Side-chain replacements in a minibinder against RelE

The target was the bacterial mRNA interferase RelE.

Target sequence: MTTYDLQFLPSALKEWQALDASIQRQFKTKLRRRLQQPQVPGSRLKAMPDCYKIKLASAGYRLIYRVNESAITVLVVAVGTRENLKVYRNASERLT

Starting sequence of the 70-residue minibinder: MIVPADDAAAFLRRFGIEVDEAALRRAVAAVEAIPDDEPPSHQFVAEGPDGMNMYSVYKKDGKIYVARIA

The two are predicted to dock like this:
């Protein structure tokens, strides 16, 4: 069983730290599972290679991460609400 | 909570946190090459009594520290 290491881009870490504790807790539950098998086909983002999303549908939050299979690492690139596609736009900008 | 990295495993275990020492060592090794006072750049996770906790590893004044971030 391979557990992926977790890293945050600095901007994503700031966004994470701004979340309410309850939202962080919900994301942590899902991240724990994703760090075991992060390439989830239904969560893949077509426009961003090797990127996936975690949704908190009832809360409208998204977490975008990129998988590096060579380094066995999950890199969180953006966290936030899906309002006006902001989280996706931020993730795309940080990866170019 | 902020503790020196050398003490982190023992400290966290007192609170029932399951520390993966290999993951901690990887994060410490990555930070050893980074200049002092850089923003936290490496993380590790550990299971605790109330779920998964998240920690940053960073270097300050030539010493490496562990701080909880979630």
């Amino acid at each position: 069983m391979t557990t992926y290491d977790l890293q945050f881009l600095p901007s994503a870490l700031k966004e994470w730290q701004a979340l309410d504790a309850s939202i962080q807790r919900q994301f942590k539950t899902k991240l724990r599972r994703r760090l075991q098998q992060p390439q989830v086909p239904g969560s893949r983002l077509k426009a961003m290679p090797d990127c996936y999303k975690i949704k908190l549908a009832s809360a409208g939050y998204r977490l975008i991460y990129r998988v590096n299979e060579s380094a066995i690492t999950v890199l969180v690139v953006a966290v936030g609400t899906r309002e006006n596609l902001k989280v996706y736009r931020n993730a795309s900008e940080r990866l170019t | 909570m902020i503790v020196p990295a050398d003490d982190a495993a023992a400290f966290l275990r007192r609170f029932g946190i399951e520390v993966d020492e290999a993951a901690l060592r990887r994060a410490v090794a990555a930070v050893e090459a980074i200049p002092d006072d850089e923003p936290p750049s490496h993380q590790f996770v550990a299971e605790g009594p109330d779920g998964m906790n998240m920690y940053s590893v960073y270097k300050k004044d030539g010493k490496i520290y562990v701080a909880r971030i979630a």

Every structure and outcome described here was predicted by computation, and none was verified by experiment.

The first variant carried M52F, in the binder's third strand. M52 lay against target residues K28 and R32 and hydrogen-bonded to K28 through its backbone. Predicted binding was essentially unaffected, and the starting design remained the incumbent, the best design so far and the basis for the next variant. F52 kept those contacts and also reached the target's L35. The site apparently accepted another large nonpolar side chain without rewarding the added contact.

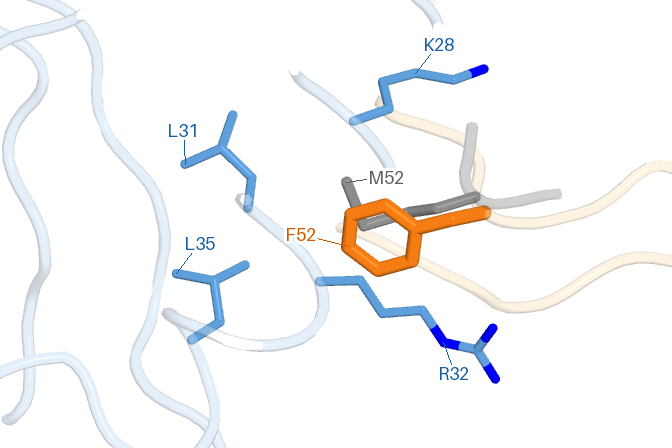
M52F beside target residues K28, L31, R32 and L35, with the old side chain in gray, the new one in orange and the target's residues in blue. Throughout, dashed lines are the polar contacts of just the one model drawn; the text follows the consensus of the predictions, so the two can differ.

Q43Y replaced a second-strand glutamine that rested against the target's F8 and hydrogen-bonded to its backbone. With this replacement, predicted binding suffered badly, and Q43 was kept. The variant could not be placed reliably on the target. A glutamine amide pairs well with an exposed strand backbone, and the bulkier, stiffer tyrosine probably could not reproduce that geometry.

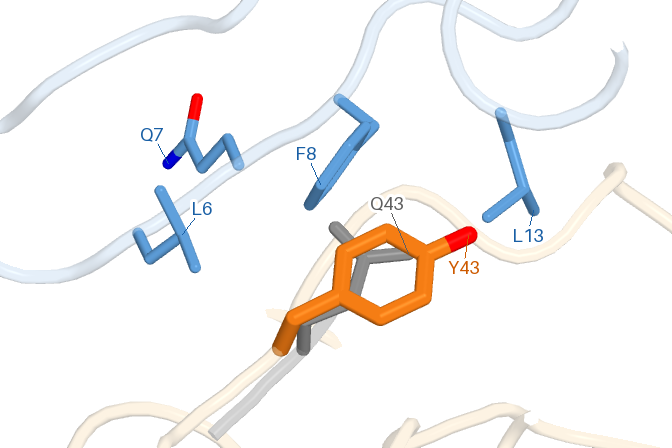
Q43Y with target residues L6, Q7, F8 and L13.

M52E returned to the methionine lying against the target's K28 and R32. In a word, the prediction was worse, and M52 stayed. No dependable bound arrangement emerged. An acid might seem a natural partner for two basic residues, but lysine and arginine also have long hydrocarbon stems. Since phenylalanine was tolerated, this position probably served to cover those stems with nonpolar surface.

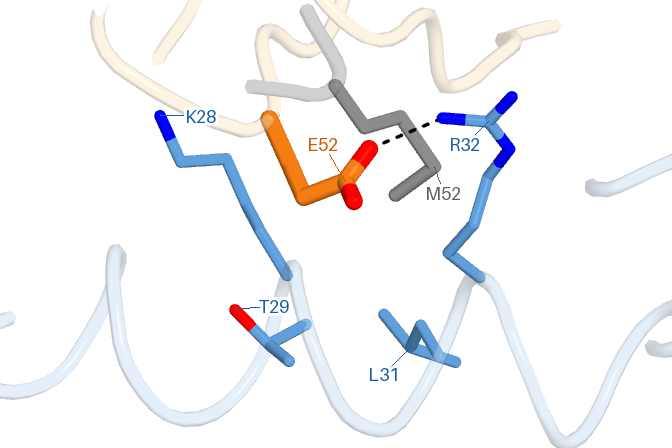
M52E with target residues K28, T29, L31 and R32.

R26E reversed the charge of an arginine in the binder's second helix, which formed a salt bridge with the target's D5. For modelled binding, the replacement was very harmful, and it was discarded. The binder's position became uncertain, most likely because an attraction had given way to repulsion between two carboxylates.

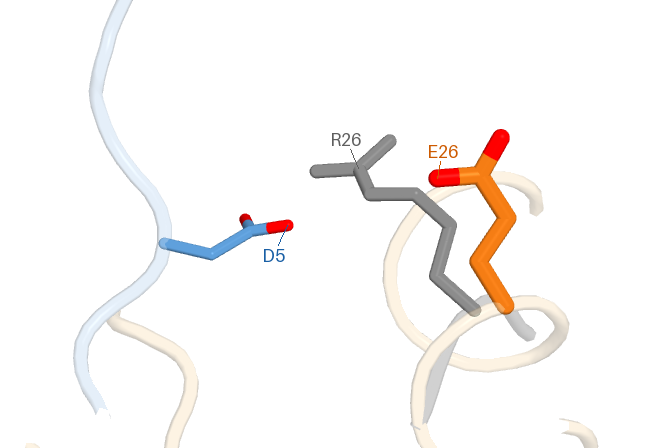
R26E with target residue D5.

Next came I64V, which shortened a fourth-strand residue that had no consistent contact with the target. Computed binding was about the same, and the incumbent stood. V64 also stayed clear of the target. Elsewhere, the binder's M54 gained contact with target L6, while its H42 lost a hydrogen bond to target Q7, with no evident net effect.

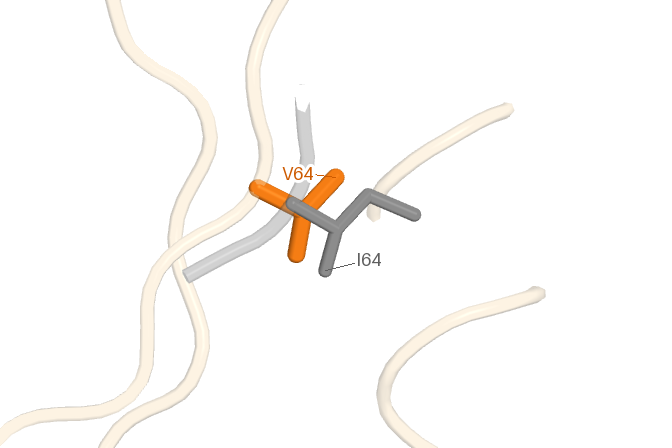
I64V, with no target residue near enough to be drawn.

E47R altered a second-strand glutamate that lay along the target's R32 and formed a salt bridge with it. Predicted binding suffered, so E47 was retained. The model found no convincing placement for the variant. The likely cause was that the replacement both removed the salt bridge and set one arginine opposite another.

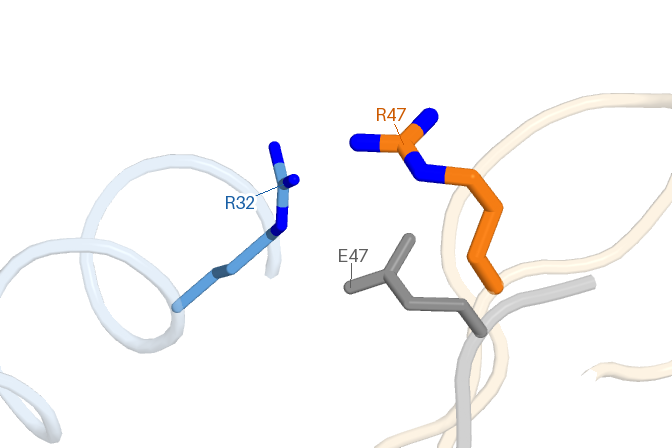
E47R with target residue R32.

I69M changed a loop residue near the binder's C terminus that only grazed target residues L13, W16 and Q17. The predicted effect was best summed up as neutral, and I69 stayed. M69 settled against the target's F8, L13 and W16, and binder M54 reached target L6. However, hydrogen bonds were lost between binder H42 and target Q7, and between the backbone of binder A70 and target K28. The gains in packing may have been offset by these polar losses.

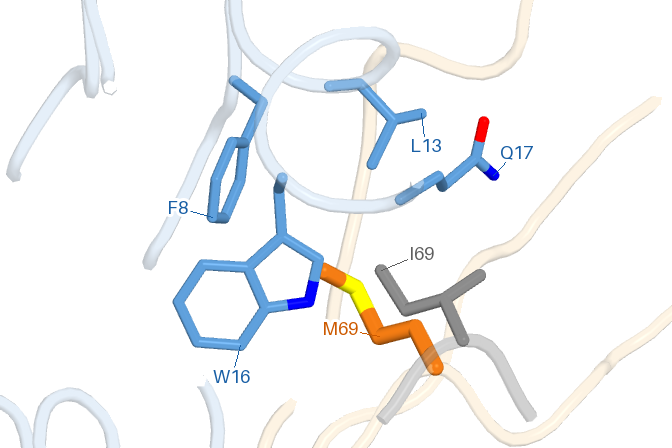
I69M with target residues F8, L13, W16 and Q17.

N53F put an aromatic ring in place of a third-strand asparagine that made only glancing contact with the target's K28. For predicted binding it was inconsequential, and it was not carried forward. F53 made no lasting contact with the target, although its binder neighbors M52 and M54 picked up target L31 and L6, respectively. Side chains alternate between the faces of a strand, so position 53 probably pointed away from the interface.

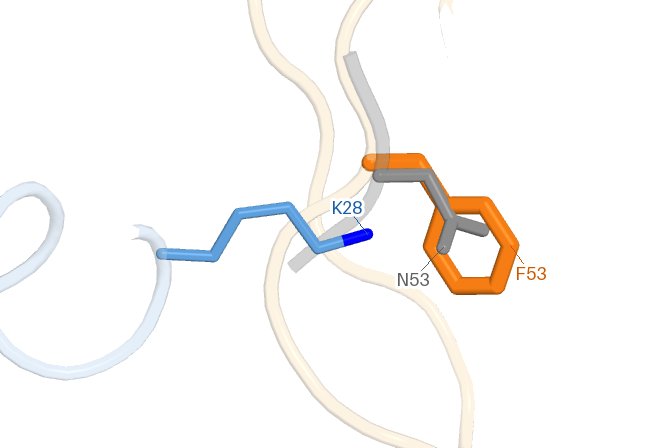
N53F with target residue K28.

The next variant, A70S, added a hydroxyl to the binder's C-terminal residue. A70 sat against the target's W16 and hydrogen-bonded through its backbone to target K28. Predicted binding was greatly enhanced, and this variant became the incumbent. S70 preserved both contacts and added hydrogen bonds to the target's Q24 and K28. Binder M54 also gained target L6 and binder H42 lost its bond to target Q7, but those shifts had accompanied I64V without benefit. The gain therefore probably came from a small polar group reaching partners that alanine's methyl could not use.

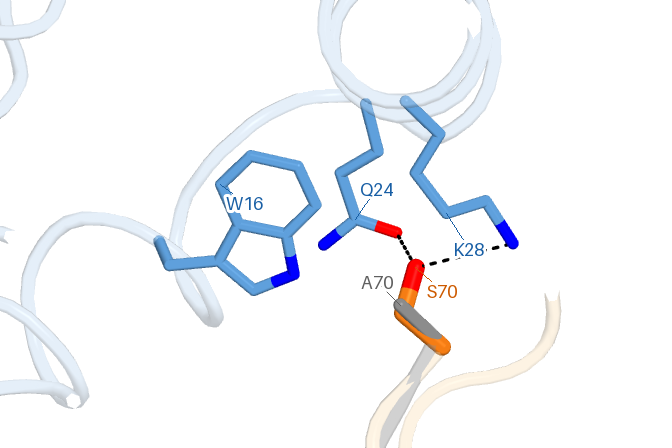
A70S with target residues W16, Q24 and K28.

H42R was made with S70 in place, at a second-strand histidine that now only brushed the target's Q7. Modelled binding was little changed, and the incumbent held. R42 lay more fully against Q7, but closer contact with this polar side chain seemed to be worth little by itself.

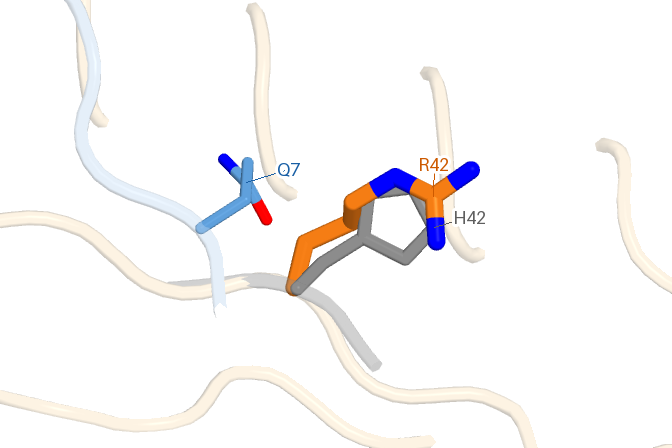
H42R with target residue Q7.

H42F exchanged the same histidine, with its marginal contact to target Q7, for a nonpolar ring. In a word, the prediction was better, and the incumbent became H42F/A70S. F42 itself still only skimmed Q7, while binder S70 gained a hydrogen bond to the target's W16. The local contacts did not explain the improvement. One possibility is that phenylalanine, which suits strands well, steadied this part of the binder.

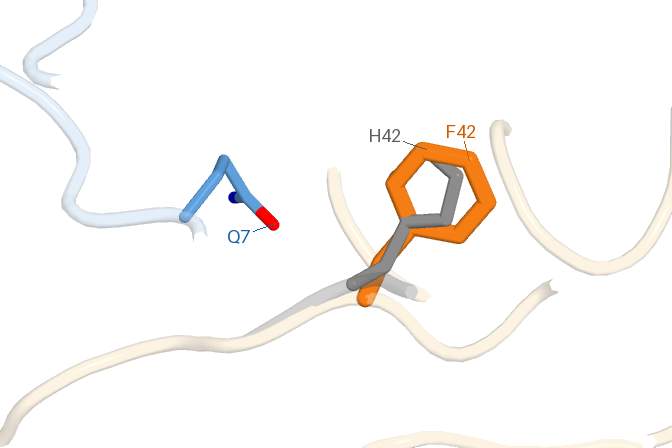
H42F with target residue Q7.

S70P replaced the serine that now hydrogen-bonded to the target's W16 and Q24, rested on W16 and bonded to target K28 through its backbone. The replacement was harmful to predicted binding and was dropped. Of those contacts, P70 kept only the backbone bond. Binder I69 gained contact with target L13, but binder M52 lost its own backbone bond to K28. Removing the hydroxyl was the likeliest cause, perhaps compounded by proline's rigid ring.

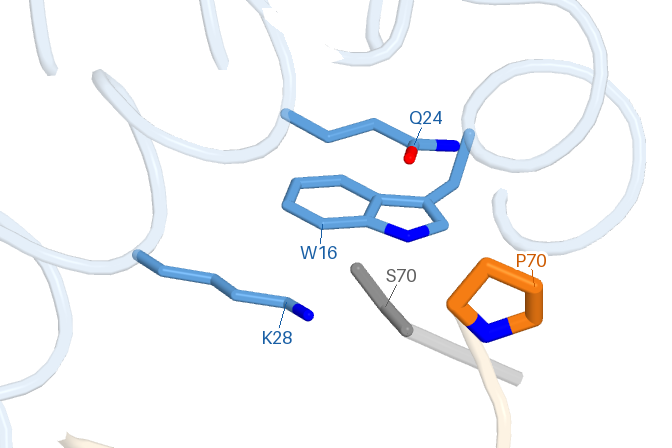
S70P with target residues W16, Q24 and K28.

M52R was examined next, putting a positive charge where methionine covered the target's K28 and R32. Predicted binding was greatly diminished, and M52 was kept. R52 retained the backbone hydrogen bond to K28 but lost the packing, and the binder shifted. Its P40 met target L75, its F42 leaned on target Q7, and its S41 paired backbone to backbone with target F8. Meanwhile, binder R26 lost its salt bridge to target D5, and binder Q43 lost its hydrogen bonds to Q7 and F8. Repulsion from K28 and R32 plausibly contributed, though the result with glutamate suggested that neither charge suited this position.

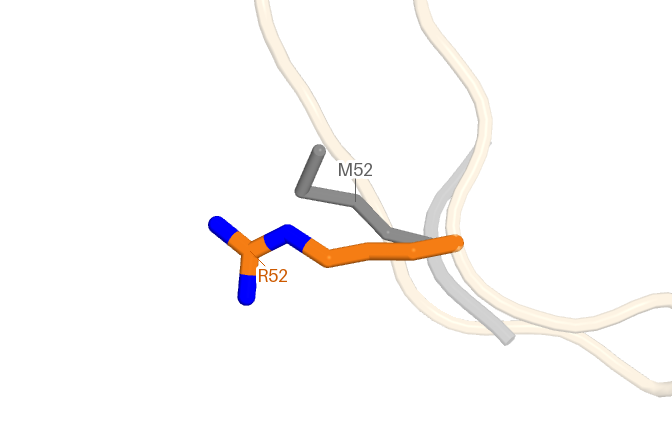
M52R, with the earlier binder superimposed on the variant's pose and no target residue near enough to be drawn.

S70V placed a branched nonpolar side chain where serine engaged the target's W16, Q24 and K28. Computed binding suffered severely, and S70 stayed. There was no trustworthy bound structure from which to read new contacts. Valine cannot make serine's side-chain hydrogen bonds, and since the alanine designs had docked without them, its extra bulk may also have crowded the site.

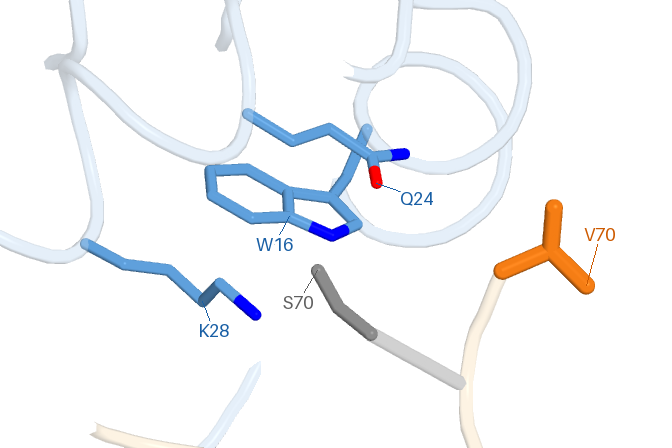
S70V, superimposed on the earlier design's pose, with target residues W16, Q24 and K28.

F42P put proline into the second strand, where phenylalanine lightly touched the target's Q7. The one-word verdict on predicted binding was worse, and F42 remained. P42 made only faint contact with target L6 and Q7. Binder P40 now lay against target Q7 and L75, and binder S41 formed a backbone hydrogen bond with the backbone of target F8. In exchange, binder Q43 lost its hydrogen bonds to Q7 and F8, and binder E47 no longer lay along target R32. Proline lacks an amide hydrogen and fits poorly in strands, so it probably distorted the pairing made by neighboring Q43.

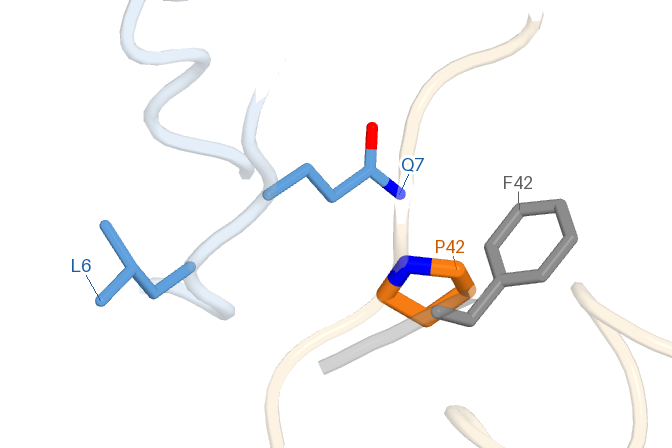
F42P with target residues L6 and Q7.

E47D shortened the acid that both lay against the target's R32 and formed a salt bridge with it. For modelled binding this was inconsequential, and the incumbent kept E47. D47 gave up the packing but held the salt bridge. Taken with E47R, this suggested that negative charge mattered more here than side-chain length.

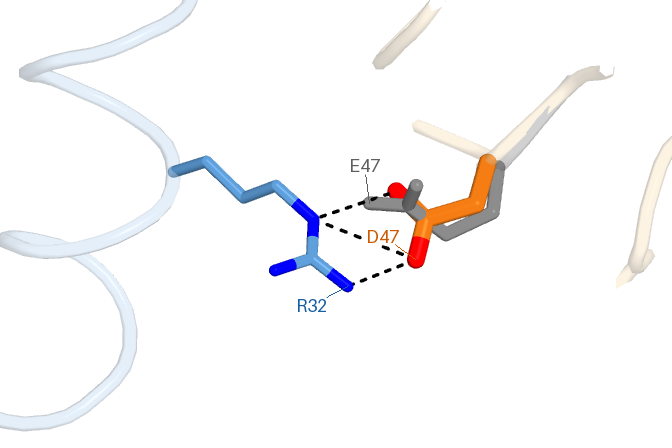
E47D with target residue R32.

Another variant carried P39L, in a binder loop where the proline had no persistent contact with the target. Predicted binding was diminished, and the replacement was left behind. L39 just reached the target's P10, and binder F42 made fuller contact with target Q7. These contacts did not account for the decline, although P39 may have helped hold the loop in a useful shape.

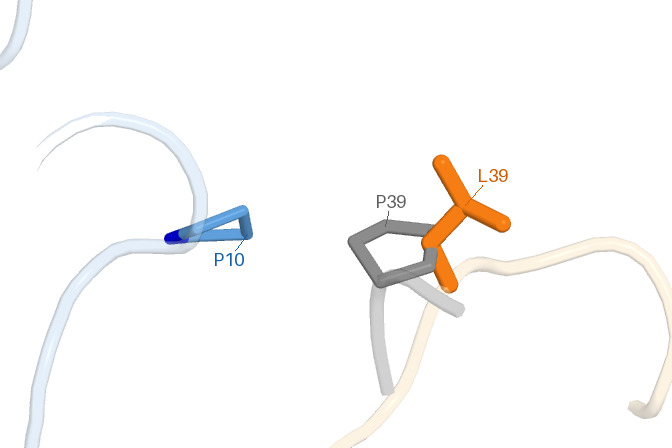
P39L with target residue P10.

F42V substituted a smaller, branched side chain for the ring that skimmed the target's Q7. Expected binding was essentially unaffected, so F42 stayed. V42 touched Q7 just as lightly. Valine also favors strands, so its parity with phenylalanine fitted the idea that this position supported the binder's strand more than it gripped the target.

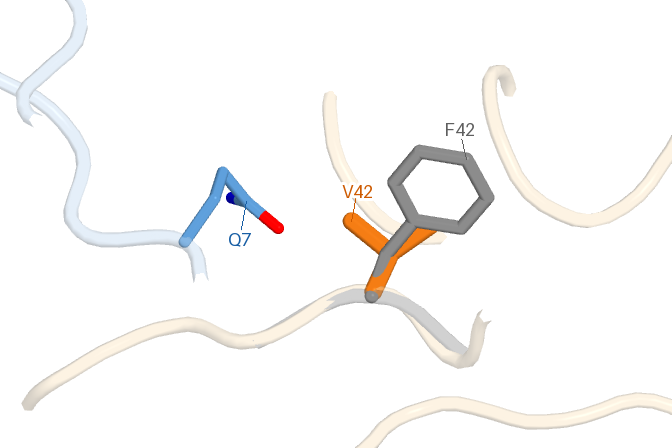
F42V with target residue Q7.

P40L replaced the loop proline next to binder P39, likewise without a stable contact to the target. Put in a word, predicted binding was better, and the variant became the incumbent. L40 only grazed the target's P10, too little to explain the gain, particularly as L39 had done the same. Freeing the backbone at position 40 may have let the loop lead more comfortably into the second strand.

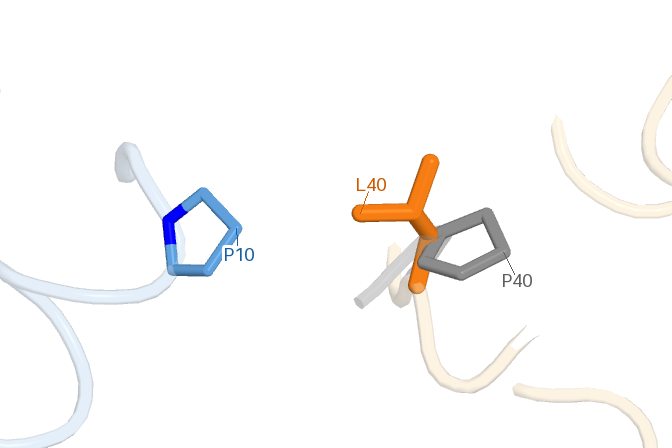
P40L with target residue P10.

The best design overall was P40L/H42F/A70S. It was predicted to bind far better than the starting design, and its interface was modelled with confidence.

Final sequence: MIVPADDAAAFLRRFGIEVDEAALRRAVAAVEAIPDDEPLSFQFVAEGPDGMNMYSVYKKDGKIYVARIS

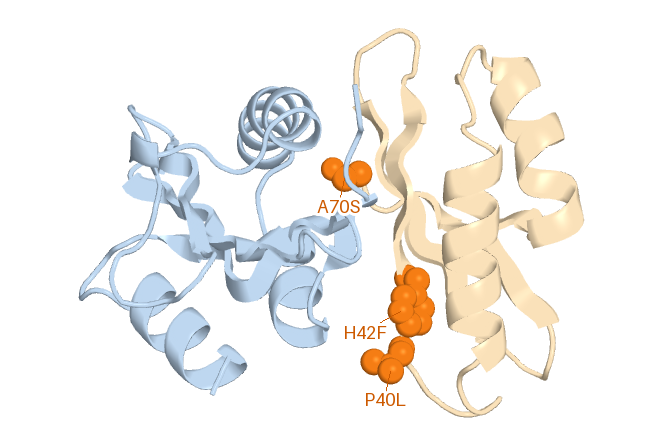
The whole final complex, with the target in pale blue, the binder in pale orange and the side chains of P40L/H42F/A70S as orange spheres.

Taken together, the predictions favored a binder that covered RelE's nonpolar surface and surrounded it with well-matched polar contacts. In the final design, binder V45 lay against target L6 and L35, binder M54 against target L6, F8, W16 and K28, and binder M52 against target K28, L31, R32 and L35. Of these three, only position 52 was varied, and it called for a large nonpolar side chain, either methionine or phenylalanine.

Among the binder's polar positions, the predictions favored arginine at 26 opposite target D5, glutamine at 43 for hydrogen bonding to the target strand at Q7 and F8, and either acid at 47 opposite target R32. The largest predicted gain came from serine at 70, a small hydrogen-bonding residue beside the target's W16, Q24 and K28. At the edge of the interface, the binder fared best with phenylalanine or valine at 42, leucine at 40 and proline at 39, possibly for reasons of backbone shape.

The changes to avoid in the binder, according to the predictions, were charge reversal at 26 or 47, either charge at 52, tyrosine at 43, proline at 42, leucine at 39, and proline or valine at 70. Extra packing alone, as with M52F or I69M, brought no predicted benefit. The favored designs kept the salt bridges and strand hydrogen bonds intact while adding hydrogen bonds at the binder's C terminus.